# Substitutions in a nanobody against ribosomal protein uL23

A phenylalanine on a loop of the target sat at the centre of the site, ringed by nanobody side chains. The target was a eukaryotic large ribosomal subunit protein uL23 N-terminal domain-containing protein. All structures and binding effects here were model predictions, and experiments might show otherwise.

Target sequence: MAPKPAAKVTKGAKDKKADVTAKAKKAALANKKGTAGKSAIKIRTKVHFFRPKTRTYKRDPLYARRSAPRLNKLDHFAVIKFPLTTESAMKKIEDNNTLVFIVETRANKSQIKAAVRKLYEIQADKINTLIRPDGSKKAYVRLTSDYDALDVANKIGII

Starting nanobody (VHH) sequence: DVQLVESGGGLVQPGGSLRLSCAASGFISGINKMGWFRQAPGKEREFIGAIFVETGVTYYEVSEKGRFTISRDNSKNTLYLQMNSLRPEDTAVYYCAALVLYSPAYVEQYWGQGTLVTVSS

The two are predicted to dock like this:
Amino acid sequence: MAPKPAAKVTKGAKDKKADVTAKAKKAALANKKGTAGKSAIKIRTKVHFFRPKTRTYKRDPLYARRSAPRLNKLDHFAVIKFPLTTESAMKKIEDNNTLVFIVETRANKSQIKAAVRKLYEIQADKINTLIRPDGSKKAYVRLTSDYDALDVANKIGII
Amino acid sequence: DVQLVESGGGLVQPGGSLRLSCAASGFISGINKMGWFRQAPGKEREFIGAIFVETGVTYYEVSEKGRFTISRDNSKNTLYLQMNSLRPEDTAVYYCAALVLYSPAYVEQYWGQGTLVTVSS
């Protein structure tokens, strides 16, 4: 067998043995080095600029943002308009431990949570709100597991 | 469109009782609920309790603990506040309030002029 066609045949027994040896050496080196030599600094090559994180300080004001307190225009009396007694609202009470109210449109979820706690002595877990087609705000007030919406509904007269 | 007039305030001794009245007139058919507030000198106005007109269900600020009772006479459109076991710290101007429902999306809150209650020995 002429040595010259070895390039076209390429991988005779010697070439195969050398190739297997090279793979074994690469595997051994990977096992030996592990994570050694890896940089902790991530090099970013994207066009996008990543704003560096800078030191932030806790706010420590020398004066109040408002010199005069605002009047509380939305008390607990005004936040809760009335409870809903529709069939779907009753299903929410029974199935999902959830009371349904019509609330003031300007009220946020925190105000609704505080109002329900103050007026009915219950703790809300989650409050979902939506605006009905007539423009009123409906609030689904899910109670914590410590409270039963059916018992509360009977107490406040929803039935 | 709703007028509220409080009455029944005055001087009372500690431990005594007093009943306040609030007469509603005008667009009374739109009244959704009525309630009582008070404002002591130098303090912010605070909620006492309320009644839903349609159902008659009452609810109260937790701190009042049953000394005060709210009721309403539907035939006279008059809201009452029965105050028992009065203390000097109950001295305040007592206000009647009504929440009037003109439409599902449009409500207004109306106030009375207030009536002074003084509790002193």

Numbering ran sequentially along each chain, without an antibody scheme. In the starting design, the first running best, binder K33, F37, F47, A50, A97, L99 and Q109 surrounded that phenylalanine, target F77. Binder N32, F52 and L101 met target F82 on a strand, while binder V57, Y59 and E61 reached helical parts of the site.

## Mutant 1: F52G

The binder was changed by F52G, and predicted binding was impaired. In CDR2, F52 had rested against target F82 and P83; with glycine, the nanobody could not be placed reliably. Losing the ring and loosening the backbone may both have contributed. F52 stayed.

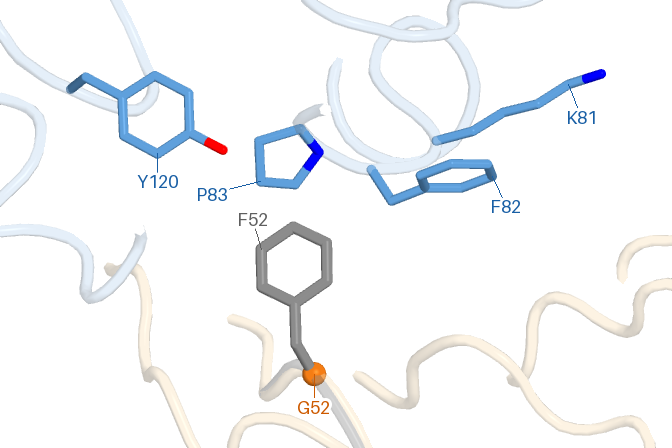
F52G laid onto the earlier pose, with the old side chain gray, the new residue orange, and target K81, F82, P83 and Y120 blue. Here and below, any dashes link polar atoms that lie close in one sampled model; only those that persist from model to model count as bonds in the text.

## Mutant 2: Q109Y

Q109Y was a predicted loss for binding. The CDR3 glutamine had lain against target F77, and the mutant had no trustworthy pose. A rigid ring may have fitted poorly in a space that accepted a flexible chain. The substitution was dropped.

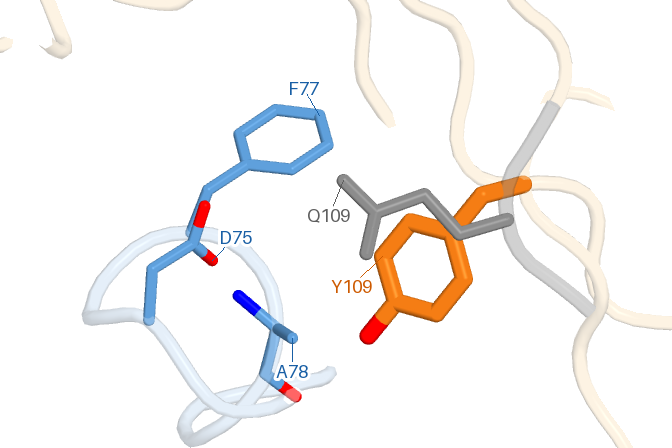
Q109Y with target D75, F77 and A78.

## Mutant 3: L101M

Applied to the running best, L101M was binding-neutral in the model. Methionine covered target F82 from CDR3 as leucine had, suggesting that either hydrophobic chain sufficed. A new backbone hydrogen bond from binder P104 to target K81 brought no net benefit, and L101 stayed.

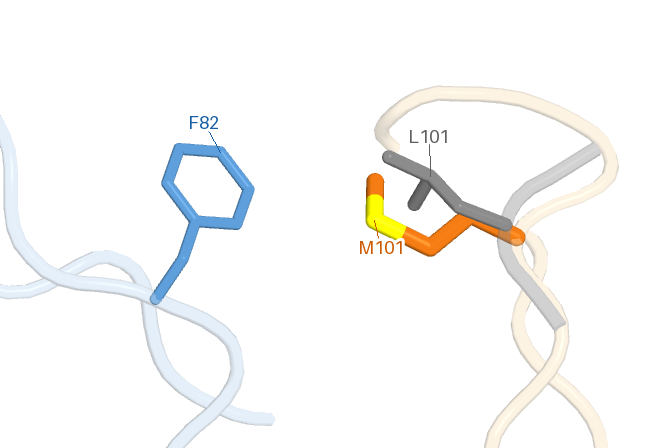
L101M beside target F82.

## Mutant 4: K33L

The short version for K33L: worse predicted binding. In CDR1, K33 had leaned on target F77 and hydrogen-bonded to the backbone of target F77 and I80. Leucine has no amino group to offer backbone carbonyls, which may explain why no dependable pose emerged. K33 was retained.

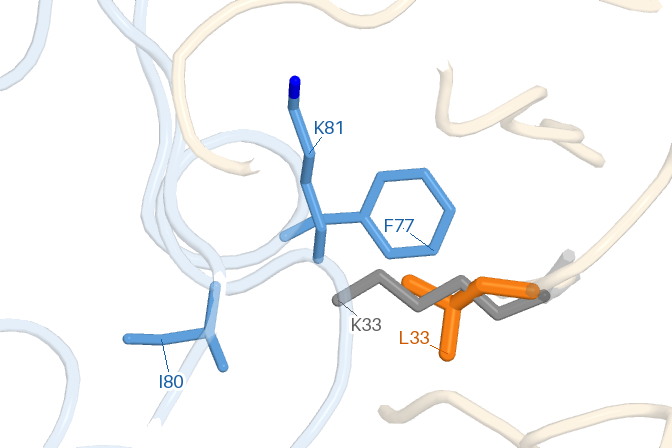
K33L laid onto the earlier pose, with target F77, I80 and K81.

## Mutant 5: A50L

Taken on its own, A50L appeared to disfavor modelled binding. The alanine methyl in CDR2 had sat against target F77, and the mutant's placement was uncertain. Leucine probably crowded the space needed by the target's ring. A50 stayed.

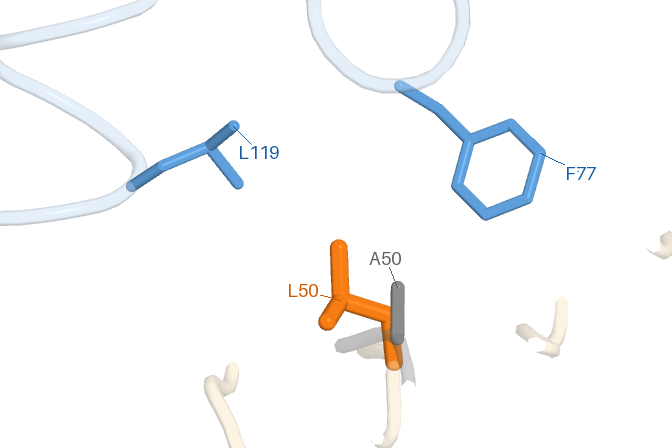
A50L with target F77 and L119.

## Mutant 6: Q109R

The binder was changed by Q109R, and what followed was enhanced predicted binding. Arginine kept the glutamine's contact with target F77, adding a salt bridge to target D75 and a hydrogen bond to the backbone of target K73. Its long, positively charged side chain seemed well suited to the loop's aspartate.

Elsewhere, binder F52 lost contact with target F82 and P83, and binder L99 with target K81. The mutant became the running best.

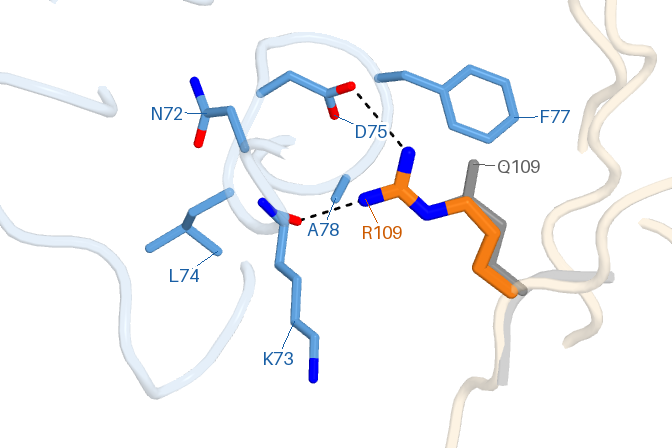
Q109R with target N72, K73, L74, D75, F77 and A78.

## Mutant 7: L101M alongside R109

L101M was again computed to be binding-neutral. Methionine simply took over leucine's contact with target F82, so the position seemed equally tolerant with R109 present. The substitution was not carried forward.

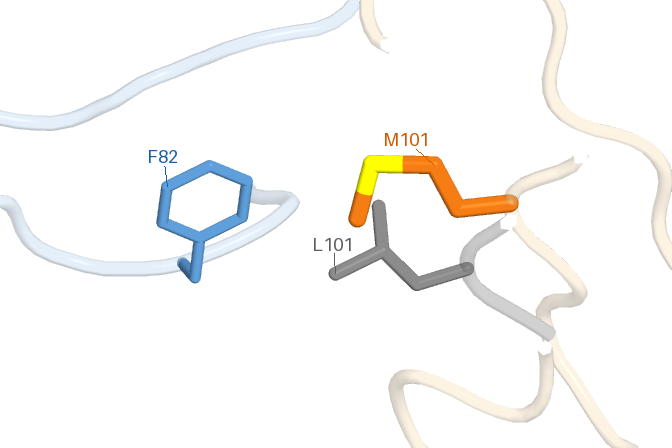
L101M with target F82.

## Mutant 8: K33L and L101I

Applied to the running best, K33L with L101I strongly disfavored predicted binding. Binder K33 had hydrogen-bonded to the backbone of target F77 and I80, and binder L101 had covered target F82; the mutant gave no reliable pose. K33L was a plausible cause, having hurt alone, but the share of L101I was unknown. Neither was kept.

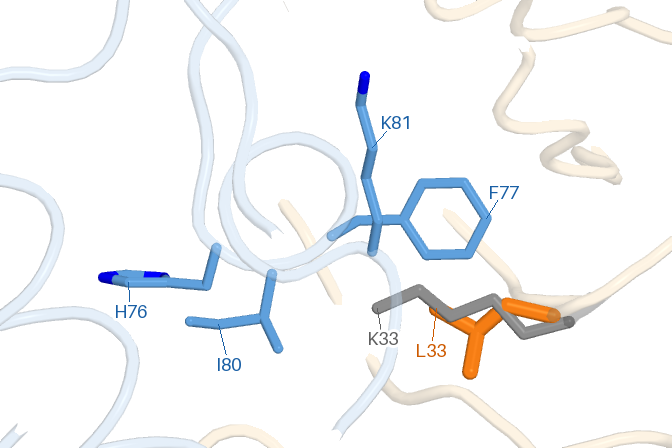
K33L laid onto the earlier pose, with target H76, F77, I80 and K81.

## Mutant 9: V57F

The short version for V57F: better expected binding. Valine in CDR2 had reached only target I156, whereas phenylalanine also met target Y120 and K155. The larger ring probably covered more of this helical patch, where even lysine offers a nonpolar stem. The backbone of binder P104 also gained a hydrogen bond to target K81. F57 joined R109 in the running best.

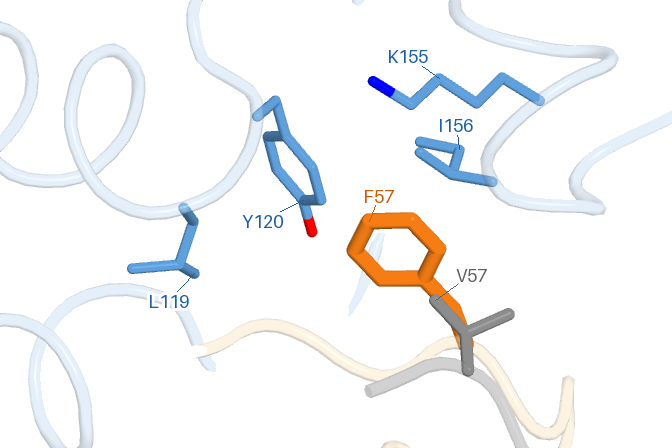
V57F with target L119, Y120, K155 and I156.

## Mutant 10: Y59E and P104H

Taken together, Y59E and P104H appeared to disfavor modelled binding heavily. In CDR2, E59 kept the tyrosine's contact with target L119 and hydrogen-bonded to target Y120. In CDR3, H104 kept the backbone bond to target K81 and lay against target D134, hydrogen-bonding to it.

Among other shifts, binder F57 lost target K155 and binder L101 lost target F82. Those losses, or a charge beside nonpolar L119, may have outweighed the new bonds. Neither substitution was isolated, and both were dropped.

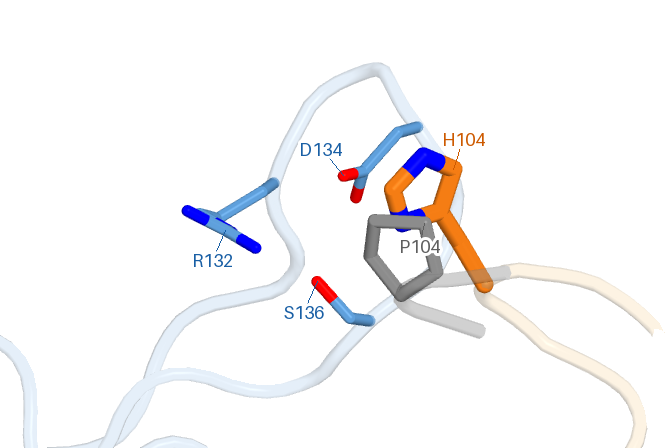
P104H with target R132, D134 and S136.

## Mutant 11: N32W and F52Y

The binder was changed by N32W and F52Y, and predicted binding was greatly impaired. In the running best, binder N32 in CDR1 hydrogen-bonded to the backbone of target K81, and binder F52 lay against target L119. W32 instead met target F82, while Y52 took up the K81 backbone bond and contacted target K81, F82 and P83.

Binder L101 lost target F82, hinting that the larger rings crowded that strand, though the cost could not be assigned to either. Both were discarded.

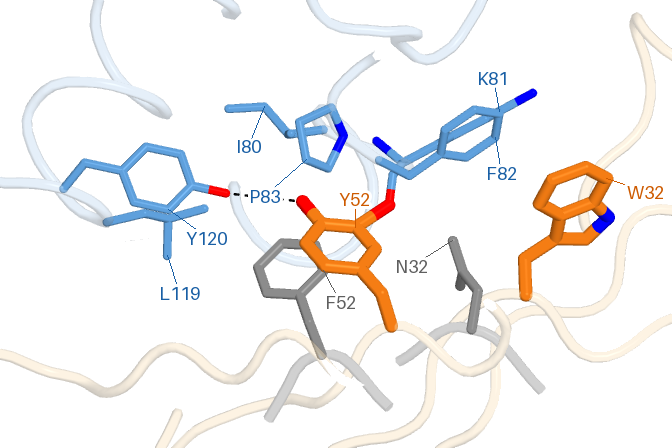
F52Y and N32W with target I80, K81, F82, P83, L119 and Y120.

## Mutant 12: L101W

L101W was a computed loss for binding. Tryptophan still met target F82, but binder A105 lost contact with target S136. Since methionine had been tolerated, the bulkier indole may have displaced the neighbouring stretch of CDR3. L101 stayed.

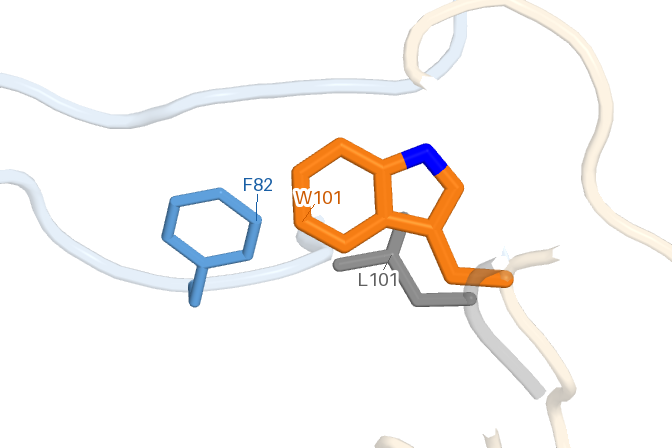
L101W beside target F82.

## Mutant 13: M34E

Applied to the running best, M34E was predicted to be binding-neutral. Both side chains at this CDR1 position only grazed target F77, which probably left them little influence on the interface. M34 was retained.

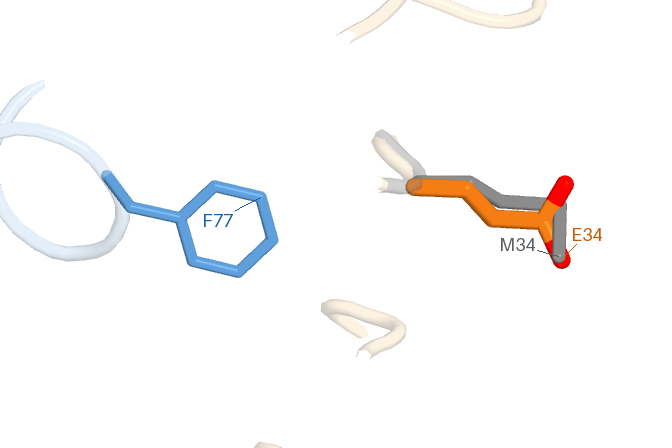
M34E with target F77.

## Mutant 14: T55Y and R109V

The short version for T55Y with R109V: much worse predicted binding. In CDR2, T55 had brushed target I156 and G157, and tyrosine found no consistent partner. Valine gave up arginine's bonds to target D75 and K73 and scarcely reached target F77. Binder N32, E44 and R45 also lost contacts.

Removing the arginine was a likely cause, given mutant 6, but T55Y could have contributed. Neither was kept.

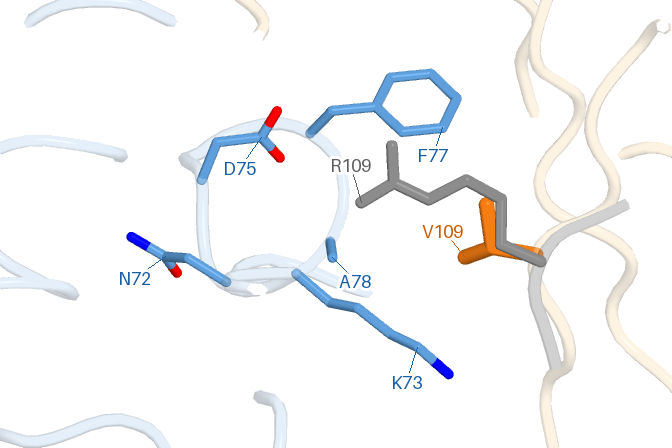
R109V with target N72, K73, D75, F77 and A78.

## Mutant 15: Y59Q

Taken on its own, Y59Q appeared to disfavor computed binding. Glutamine preserved the contact with target L119 and added contact and a hydrogen bond with target Y120. Binder F47 gained target L119, while binder E44 lost target P69. The new bond apparently did not replace what tyrosine provided, and Y59 stayed.

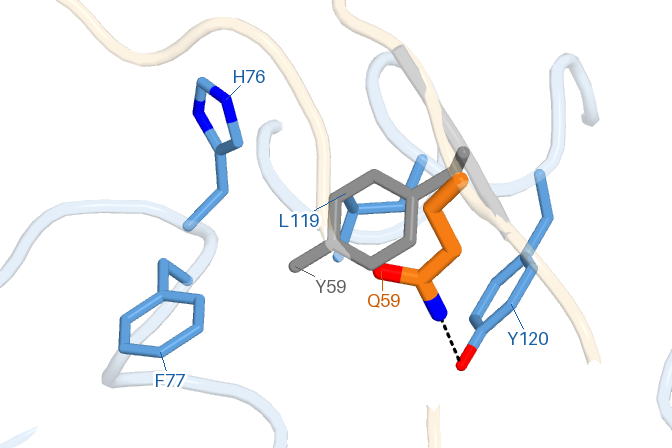
Y59Q with target H76, F77, L119 and Y120.

## Mutant 16: Y59F

The binder was changed by Y59F, and impaired binding followed in the model. The ring still rested on target L119, and binder E44 again lost target P69. The result suggested that the hydroxyl mattered, but it had shown no target hydrogen bond in the running best, so the local contacts did not explain why. Y59 was retained.

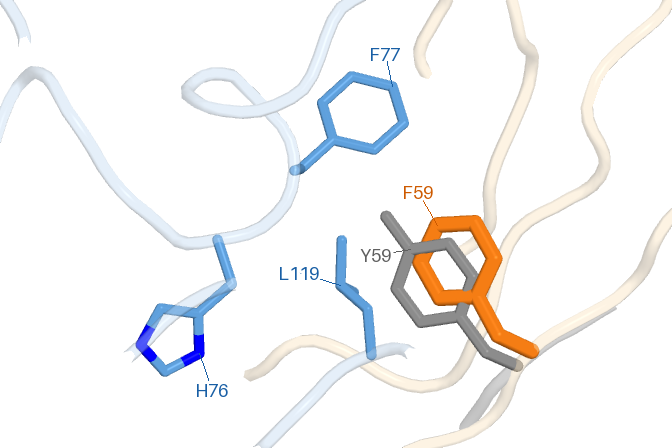
Y59F with target H76, F77 and L119.

## Mutant 17: Y59N and L101N

Y59N with L101N was a large predicted loss for binding. N59 still touched target L119, but N101 left target F82 and found no lasting partner. The salt bridge from binder K65 to target E121 also disappeared. Short polar amides probably covered these hydrophobic residues poorly, although their separate effects were unresolved. Both were dropped.

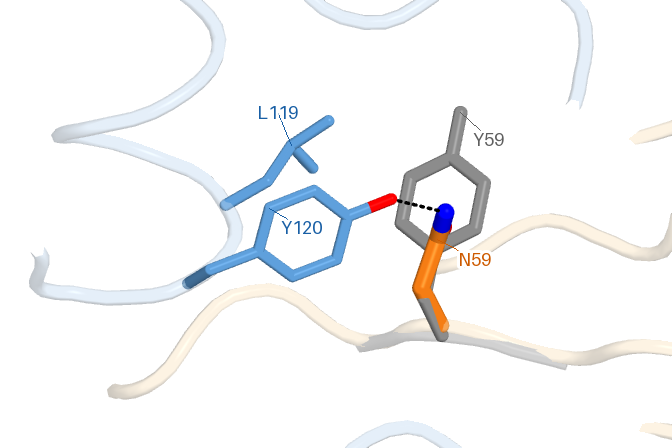
Y59N, with the old binder laid onto the new pose, beside target L119 and Y120.

## Mutant 18: L99I and V107S

Applied to the running best, L99I with V107S favored predicted binding. In CDR3, isoleucine kept leucine's contact with target F77 and also reached target A78. Serine exchanged valine's contact with target K81 for a hydrogen bond to target E104.

Binder Y59 gained a hydrogen bond to target H76 and binder L101 reached target K81, while binder R45 and R109 lost their packing against target L71 and F77, respectively. A closer nonpolar fit and a hydroxyl facing a carboxylate could each have helped, but neither was tested alone. Both substitutions were carried forward.

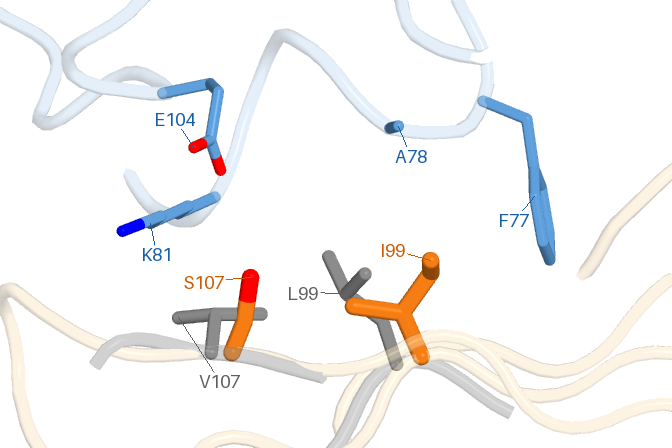
L99I and V107S with target F77, A78, K81 and E104.

## The design with V57F, L99I, V107S and Q109R

Mutant 18 was the best overall. Its predicted binding was far better than that of the start, and its interface was modelled with confidence.

Final sequence: DVQLVESGGGLVQPGGSLRLSCAASGFISGINKMGWFRQAPGKEREFIGAIFVETGFTYYEVSEKGRFTISRDNSKNTLYLQMNSLRPEDTAVYYCAAIVLYSPAYSERYWGQGTLVTVSS

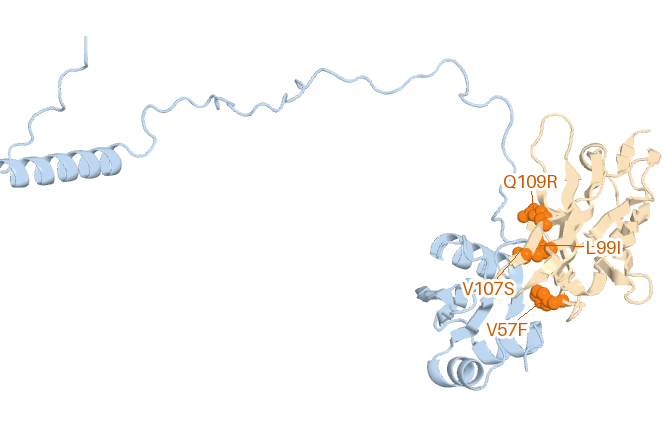
The whole final complex, with the target pale blue, the binder pale orange, and side chains that differ from the start as orange spheres.

## What the predictions favored against this target

Around target F77, the predictions favored a close-fitting enclosure of binder K33, F37, A50, A97 and I99. Position 50 did better small, and position 33 as a lysine able to bond to the target backbone. Nearby, binder R109 supplied a long cationic chain for target D75 and the K73 backbone.

On the helices, they favored aromatics: binder F57 against target Y120 and I156, and binder F52 and Y59 against target L119, with Y59 also bonding to target loop residue H76. Acidic binder E61 and basic K65 paired with target K118 and E121. Target F82 suited a medium hydrophobic chain, leucine or methionine, at binder position 101. A small hydroxyl side chain at binder position 107, facing target E104, was favored in combination with I99.

The binder substitutions to avoid, by these predictions, were leucine at 33 or 50, glycine at 52, tryptophan at 101, tyrosine at 109, and even a conservative replacement of Y59. An added hydrogen bond did not by itself signal better predicted binding.